The target was an SRPBCC family protein from Mycobacterium.

Target sequence: MDTDAVMQHQIGGTMTDQNAEAVDPSIFTTHPHRLVFEALIAAPVEKVFDAVAAHPETWHRWYPMVGKNCRYTTPPPHGVGSERYITSFGWTIRERIIVWDEPNRWAFYVLPGQLPGQAFAEDYRFEPAEGKTRFTWTVAIEGSRAAHFGMSITGGPVFRRAATRLERELTTKSA

Starting minibinder: DISFYFFYNRRKGGRTNVTIYFFDENGKFKAKFPFSFDEDDDDDLFRFVASAFEAYEEVLRRR

All structures and binding effects here were predicted rather than measured, and may be mistaken.

The first design made three swaps in the binder, p.Phe22Tyr/p.Asp40Gly/p.Tyr56Lys. Phe22 and Tyr56 had rested against the target's Phe149, Tyr56 also met its Ala146, and Asp40 held its Arg161 through a salt bridge and a backbone hydrogen bond. In the prediction, the design came out far behind the parent, meaning the best design so far. It had no reliable docked position. Trading an aromatic ring for a charged lysine beside Phe149 was a plausible cause, though the other swaps may have contributed.

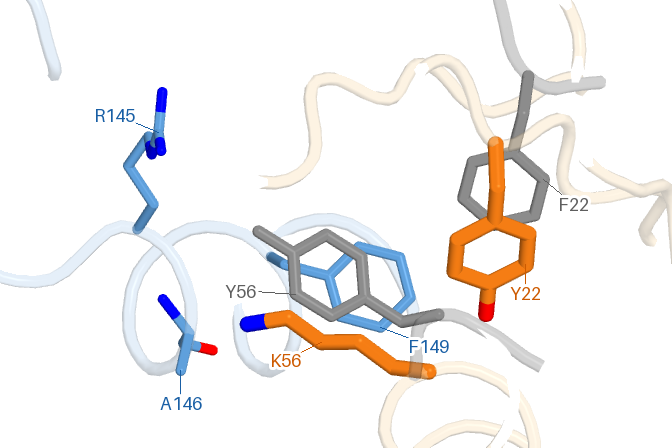
The swaps p.Tyr56Lys and p.Phe22Tyr, with old side chains in gray, new ones in orange, and target Arg145, Ala146 and Phe149 in blue. In every panel, a dashed line is a polar contact in that particular model; a bond that most other predictions lack is treated as absent in the text.

Next came p.Arg10Asp/p.Asp42Glu. Arg10, on the binder's first strand, had pressed against the like-charged target Arg160, while Asp42, on its helix, formed salt bridges to target Arg161 and Arg165. This design fell behind in the prediction. The binder shifted, Asp10 found no lasting partner, and Glu42 bridged only Arg161. Binder Asp40 also lost its salt bridge, and Phe4 and Ile20 some packing. The longer glutamate perhaps fitted the arginine pair less well.

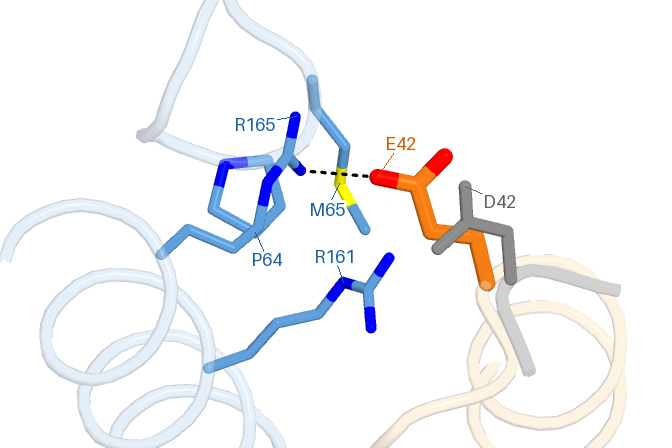
The swap p.Asp42Glu near target Arg161 and Arg165, with the old binder laid onto the new pose.

In p.Phe4Asn/p.Glu39Gln/p.Val49Gln, three side chains became amides. On the target, Phe4 had touched Phe149 and Ser152, Glu39 had leaned on Pro157 and paired with Arg160, and Val49 had met Thr154. The prediction put the design far behind, with no dependable placement. Losing hydrophobic surface and a salt bridge together probably removed too much support.

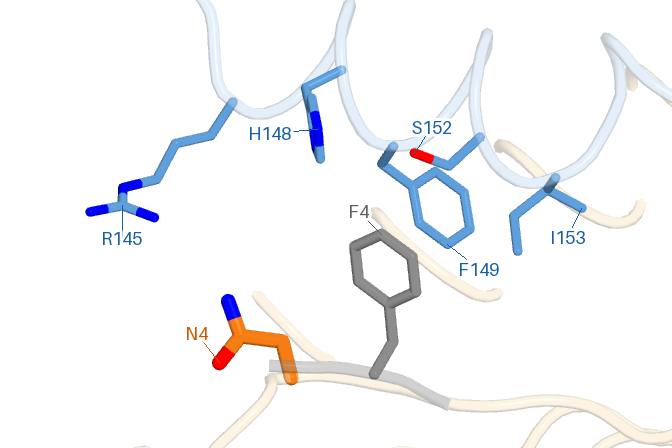
The swap p.Phe4Asn near target Phe149 and Ser152, with the variant laid onto the parent's pose.

The pair p.Arg10Lys/p.Glu39Ala changed two neighbors of target Arg160: the like-charged Arg10 and the salt-bridging Glu39, which also touched target Pro157. It came out far behind in the prediction, and its binding position was uncertain. Keeping a positive charge near Arg160 while removing the acid that offset it may have been the problem.

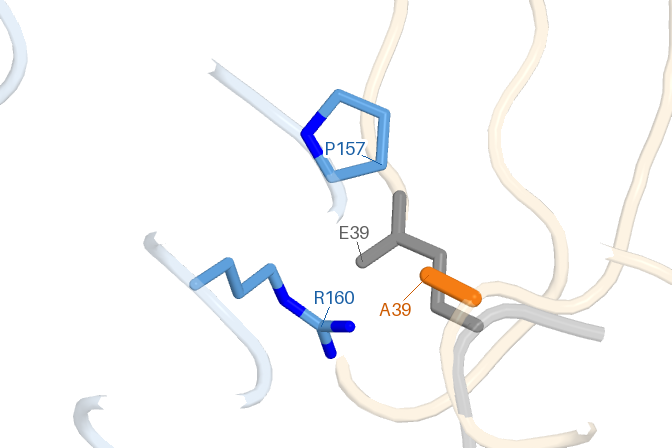
The swap p.Glu39Ala beside target Pro157 and Arg160.

Both swaps in p.Leu45Ile/p.Tyr56Ser lay on the binder's helix. Leu45 had nestled among target Pro64, Met65 and Val158, and Tyr56 against target Ala146 and Phe149. The predicted result trailed the parent by a wide margin, and no clear complex emerged. Serine was probably too small to cover Phe149, although isoleucine's different branching could also have disturbed the fit.

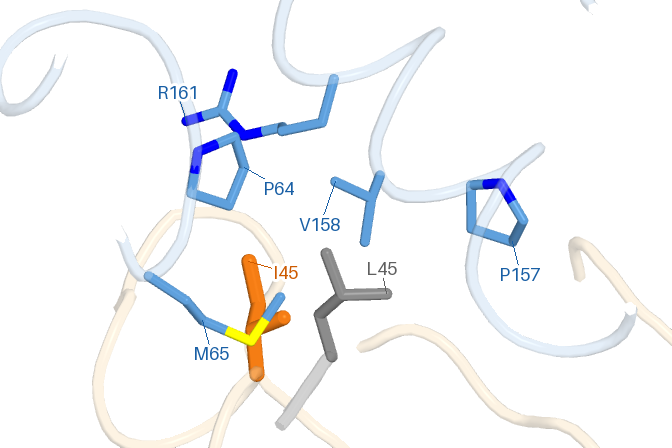
The swap p.Leu45Ile among target Pro64, Met65 and Val158.

With p.Phe48Leu/p.Tyr56Leu, two helix aromatics became leucines. Phe48 had contacted target Ile153, and Tyr56 target Ala146 and Phe149. The design landed behind in the prediction and could not be placed with confidence. Since leucine is also hydrophobic, ring size or shape seemed to matter at one or both sites.

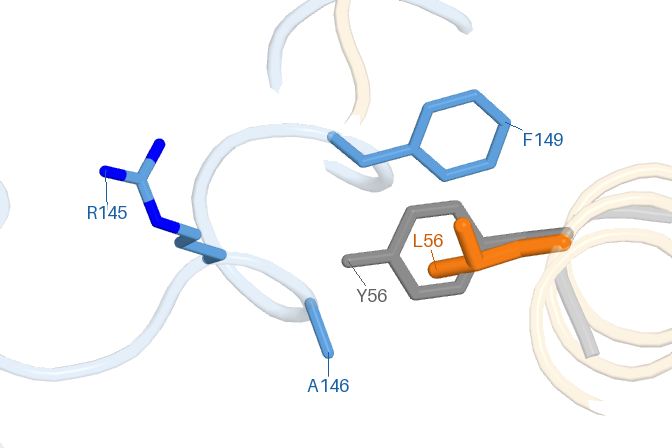
The swap p.Tyr56Leu near target Ala146 and Phe149, with the variant laid onto the parent's pose.

Two acidic loop residues changed in p.Asp1His/p.Asp40Asn. Asp1 had formed a salt bridge with target Arg145, and Asp40 both a salt bridge and a backbone hydrogen bond with target Arg161. This design came out ahead in the prediction and became the parent. His1 only grazed Arg145, while Asn40 kept the backbone bond. Both salt bridges thus appeared dispensable, but the contacts did not explain the gain.

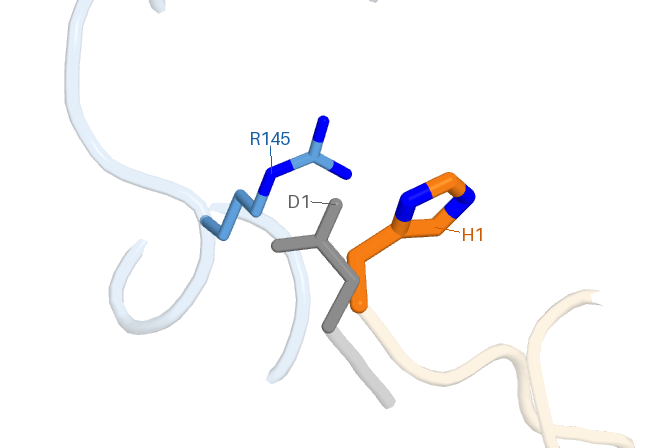
The swap p.Asp1His beside target Arg145.

The swaps p.Val49Ile/p.Ala52Val enlarged two helix residues, which had touched target Thr154 and Phe149 respectively. The prediction placed this design ahead, and both swaps were carried forward. Ile49 now reached target Met65 as well as Thr154, and Val52 met target Phe149, Ile153 and Thr154, although binder Phe48 lost contact with Ile153. Slightly larger hydrophobic side chains likely filled spare room between the proteins, something the polar glutamine tried at position 49 was less suited to do.

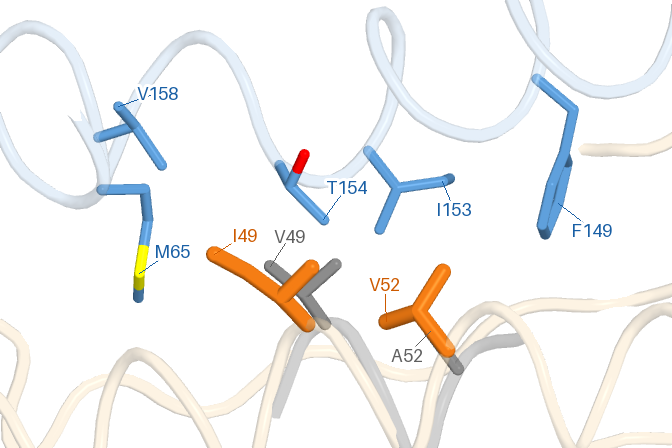
The swaps p.Val49Ile/p.Ala52Val near target Met65, Phe149, Ile153 and Thr154, with the old binder laid onto the new pose.

Then p.Ile2Leu/p.Phe6His/p.Arg10Leu altered the binder's opening loop and first strand. Ile2 had no regular partner, Phe6 had lain against target Ser152 and Ile153, and Arg10 against target Arg160. The design moved ahead in the prediction, and all three swaps joined the parent.

Leu2 now touched target Arg145, while neither His6 nor Leu10 kept a stable contact. The pose changed: binder Phe4 left the target, and Tyr5 took over its packing against Phe149 and Ile153, adding a hydrogen bond to Ser152. This rearrangement may have supplied the gain, but no single swap could be credited. Relief of charge repulsion was a doubtful explanation, since binder Arg11 now sat beside Arg160.

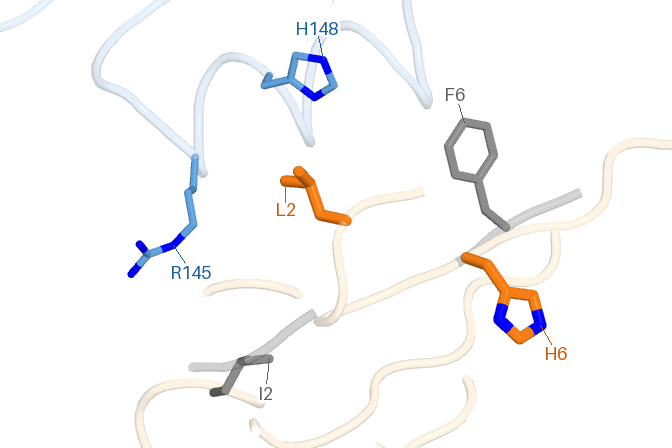
The swaps p.Ile2Leu/p.Phe6His with target Arg145 and His148, the old binder laid onto the new pose.

In p.Arg11Ala/p.Asp42Gly, the outgoing residues were that Arg11, against target Arg160, and the aspartate bridging target Arg161 and Arg165. The design came out far behind in the prediction, without a trustworthy pose. Glycine could form neither salt bridge and may have loosened the helix, though the lost Arg11 contact could also have counted.

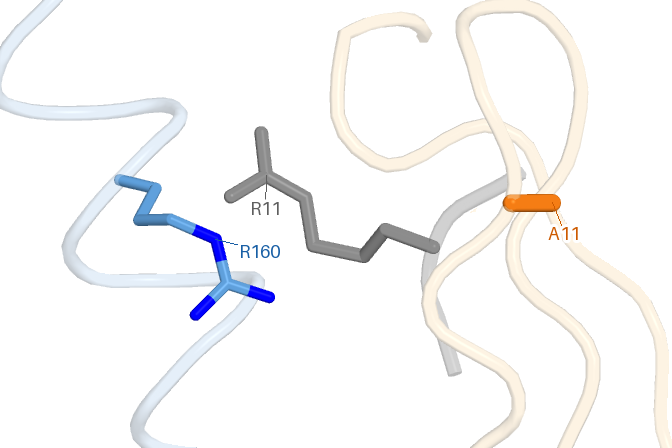
The swap p.Arg11Ala near target Arg160, with the variant laid onto the parent's pose.

The design p.Arg15Ile/p.Asp44Glu changed a second-strand residue and a helix residue, neither in steady contact with the target. It ran about level in the prediction, so the parent stayed. The new side chains also remained off the interface, which probably explained the tie.

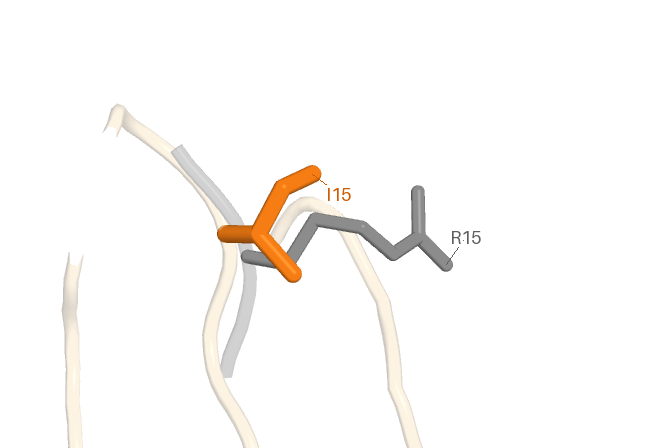
The swap p.Arg15Ile, with no target residue close enough to draw.

Before p.Arg11Leu/p.Asp38Asn/p.Phe46Leu, Arg11 had touched target Arg160, the loop residue Asp38 had no consistent partner, and Phe46 on the helix had met target Met65. The prediction left this design behind. Leu46 reached target Met65 and Phe89, but Leu11 and Asn38 made no lasting contact. The binder moved, bringing its His1 and Phe4 onto the target and taking Tyr5 off. The lost Arg11 packing or the smaller side chain at position 46 might have been responsible.

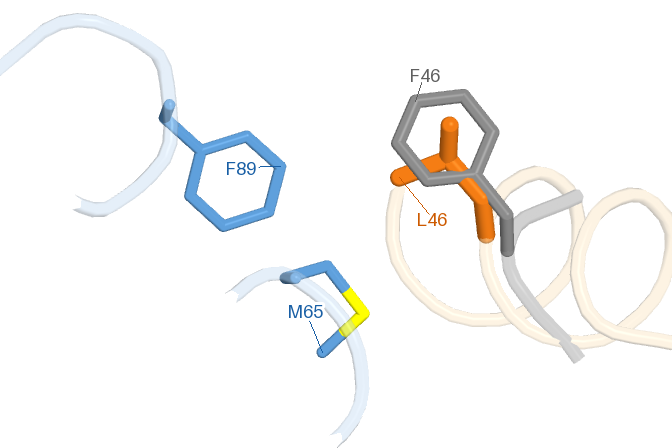
The swap p.Phe46Leu beside target Met65 and Phe89.

None of the residues changed in p.Tyr21Trp/p.Glu57Asp/p.Glu58Asp, one on the second strand and two on the helix, had engaged the target. Design and parent came out roughly even in the prediction, and the swaps were not kept. The replacements found no partners either, so the interface presumably felt little difference.

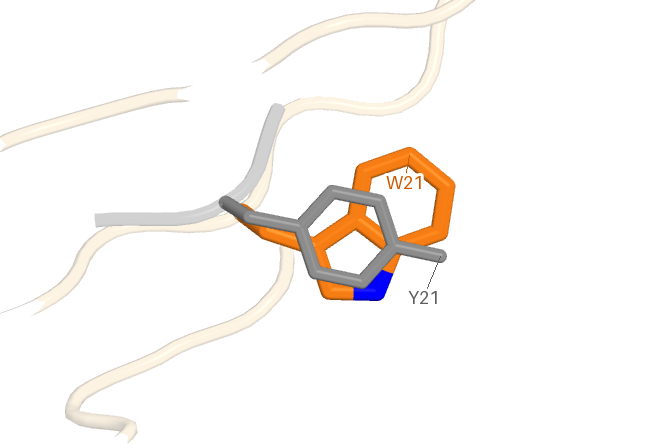
The swap p.Tyr21Trp, with no target residue in drawing range.

The pair p.Glu39Tyr/p.Tyr56Leu added a ring to a binder loop and took one from the helix. Glu39 had rested on target Pro157 and formed a salt bridge with Arg160, while Tyr56 had covered target Ala146 and Phe149. In the prediction this design fell far behind, and where it sat on the target was unclear. Tyrosine could not replace glutamate's charge, which may have compounded the loss of the ring at position 56.

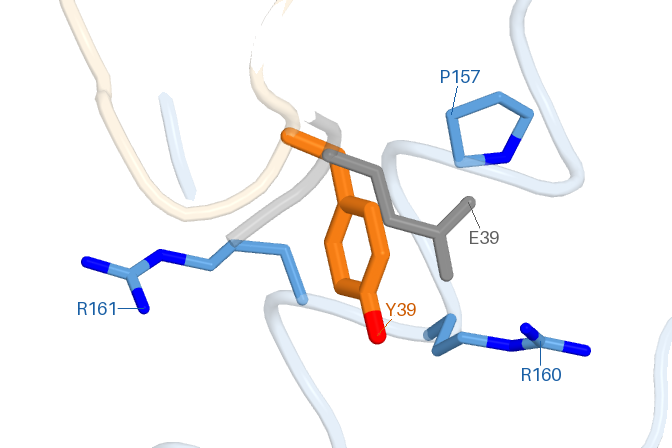
The swap p.Glu39Tyr near target Pro157, Arg160 and Arg161.

In p.Thr16Ala/p.Lys32Arg/p.Leu60Lys, only Thr16 on the second strand had brushed the target, at Arg160. Lys32 sat on the third strand and Leu60 on the helix. The prediction was close to a tie, leaving the parent in place. No new side chain held a contact, but the pose shifted, and binder His1 and Phe4 again engaged as Tyr5 withdrew. That suggested the Tyr5 arrangement was not essential, and not a full explanation for the earlier gain.

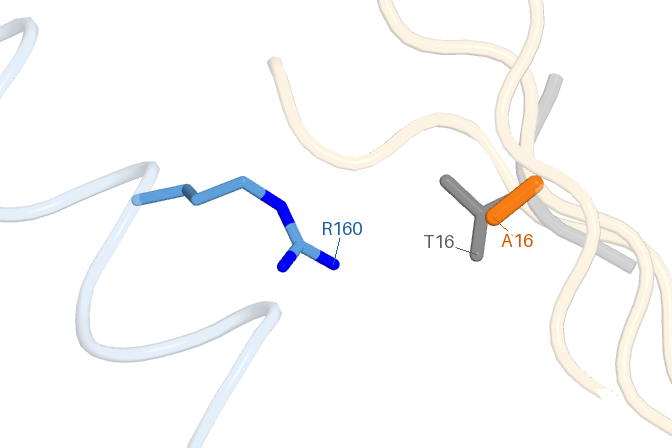
The swap p.Thr16Ala near target Arg160.

The swaps p.Phe23Tyr/p.Asn26Asp/p.Pro34Ser fell on the second strand, a loop and the third strand, at sites with no regular target partner. The design came out about even in the prediction, and the parent was retained. The new residues stayed clear of the target too, which likely explained the result, although binder Ile49 lost touch with target Met65.

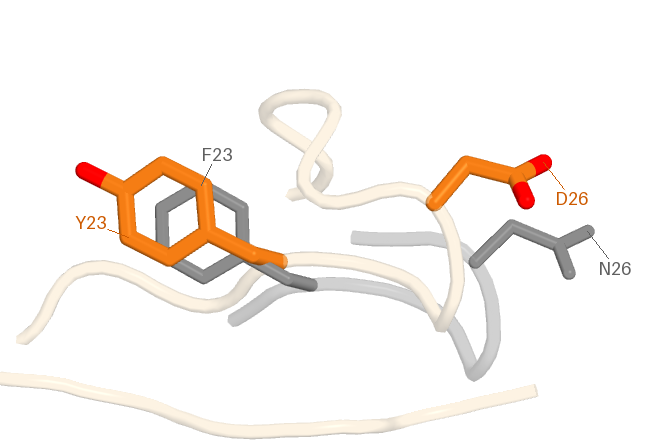
The swaps p.Phe23Tyr and p.Asn26Asp, with no target residue near enough to show.

The best design overall carried p.Asp1His/p.Ile2Leu/p.Phe6His/p.Arg10Leu/p.Asp40Asn/p.Val49Ile/p.Ala52Val. It came out far ahead of the starting binder in the prediction, with a confidently modelled interface.

Final minibinder: HLSFYHFYNLRKGGRTNVTIYFFDENGKFKAKFPFSFDENDDDDLFRFIASVFEAYEEVLRRR

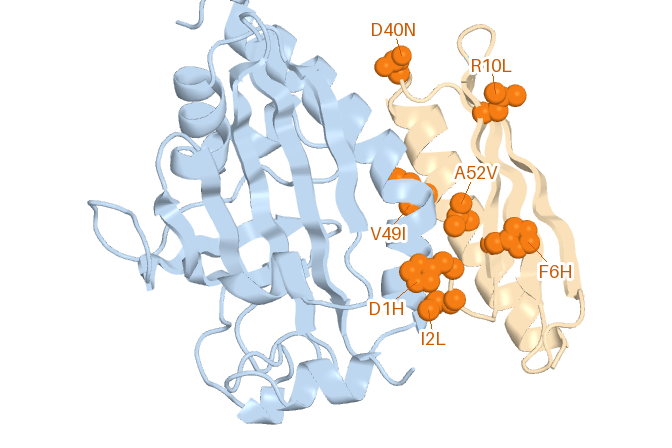
The final complex, with the target in pale blue, the binder in pale orange, and side chains that differ from the start as orange spheres.

For this target, the predictions favored a hydrophobic binder face covering target Phe149, Ile153, Thr154, Pro157 and Val158 and reaching Met65. The binder's helix supplied Leu45 and the enlarged Ile49 and Val52, flanked by aromatic rings at positions 46, 48, 53 and 56, while its strands added Tyr5, Phe7, Ile20, Phe22 and Phe37. Beside that patch, the favored arrangement had a glutamate at binder position 39 for target Arg160, a short aspartate at 42 for target Arg161 and Arg165, and a backbone hydrogen bond from position 40 to Arg161.

The predictions went against every design that replaced binder Glu39, Asp42, Tyr56 or Arg11, despite that arginine's like-charged neighbor, though none of these was changed alone. Swaps away from the interface made little difference. Overall, they favored keeping those anchors, modestly enlarging hydrophobic side chains at positions 49 and 52, and avoiding small polar or charged residues on the helix's hydrophobic face.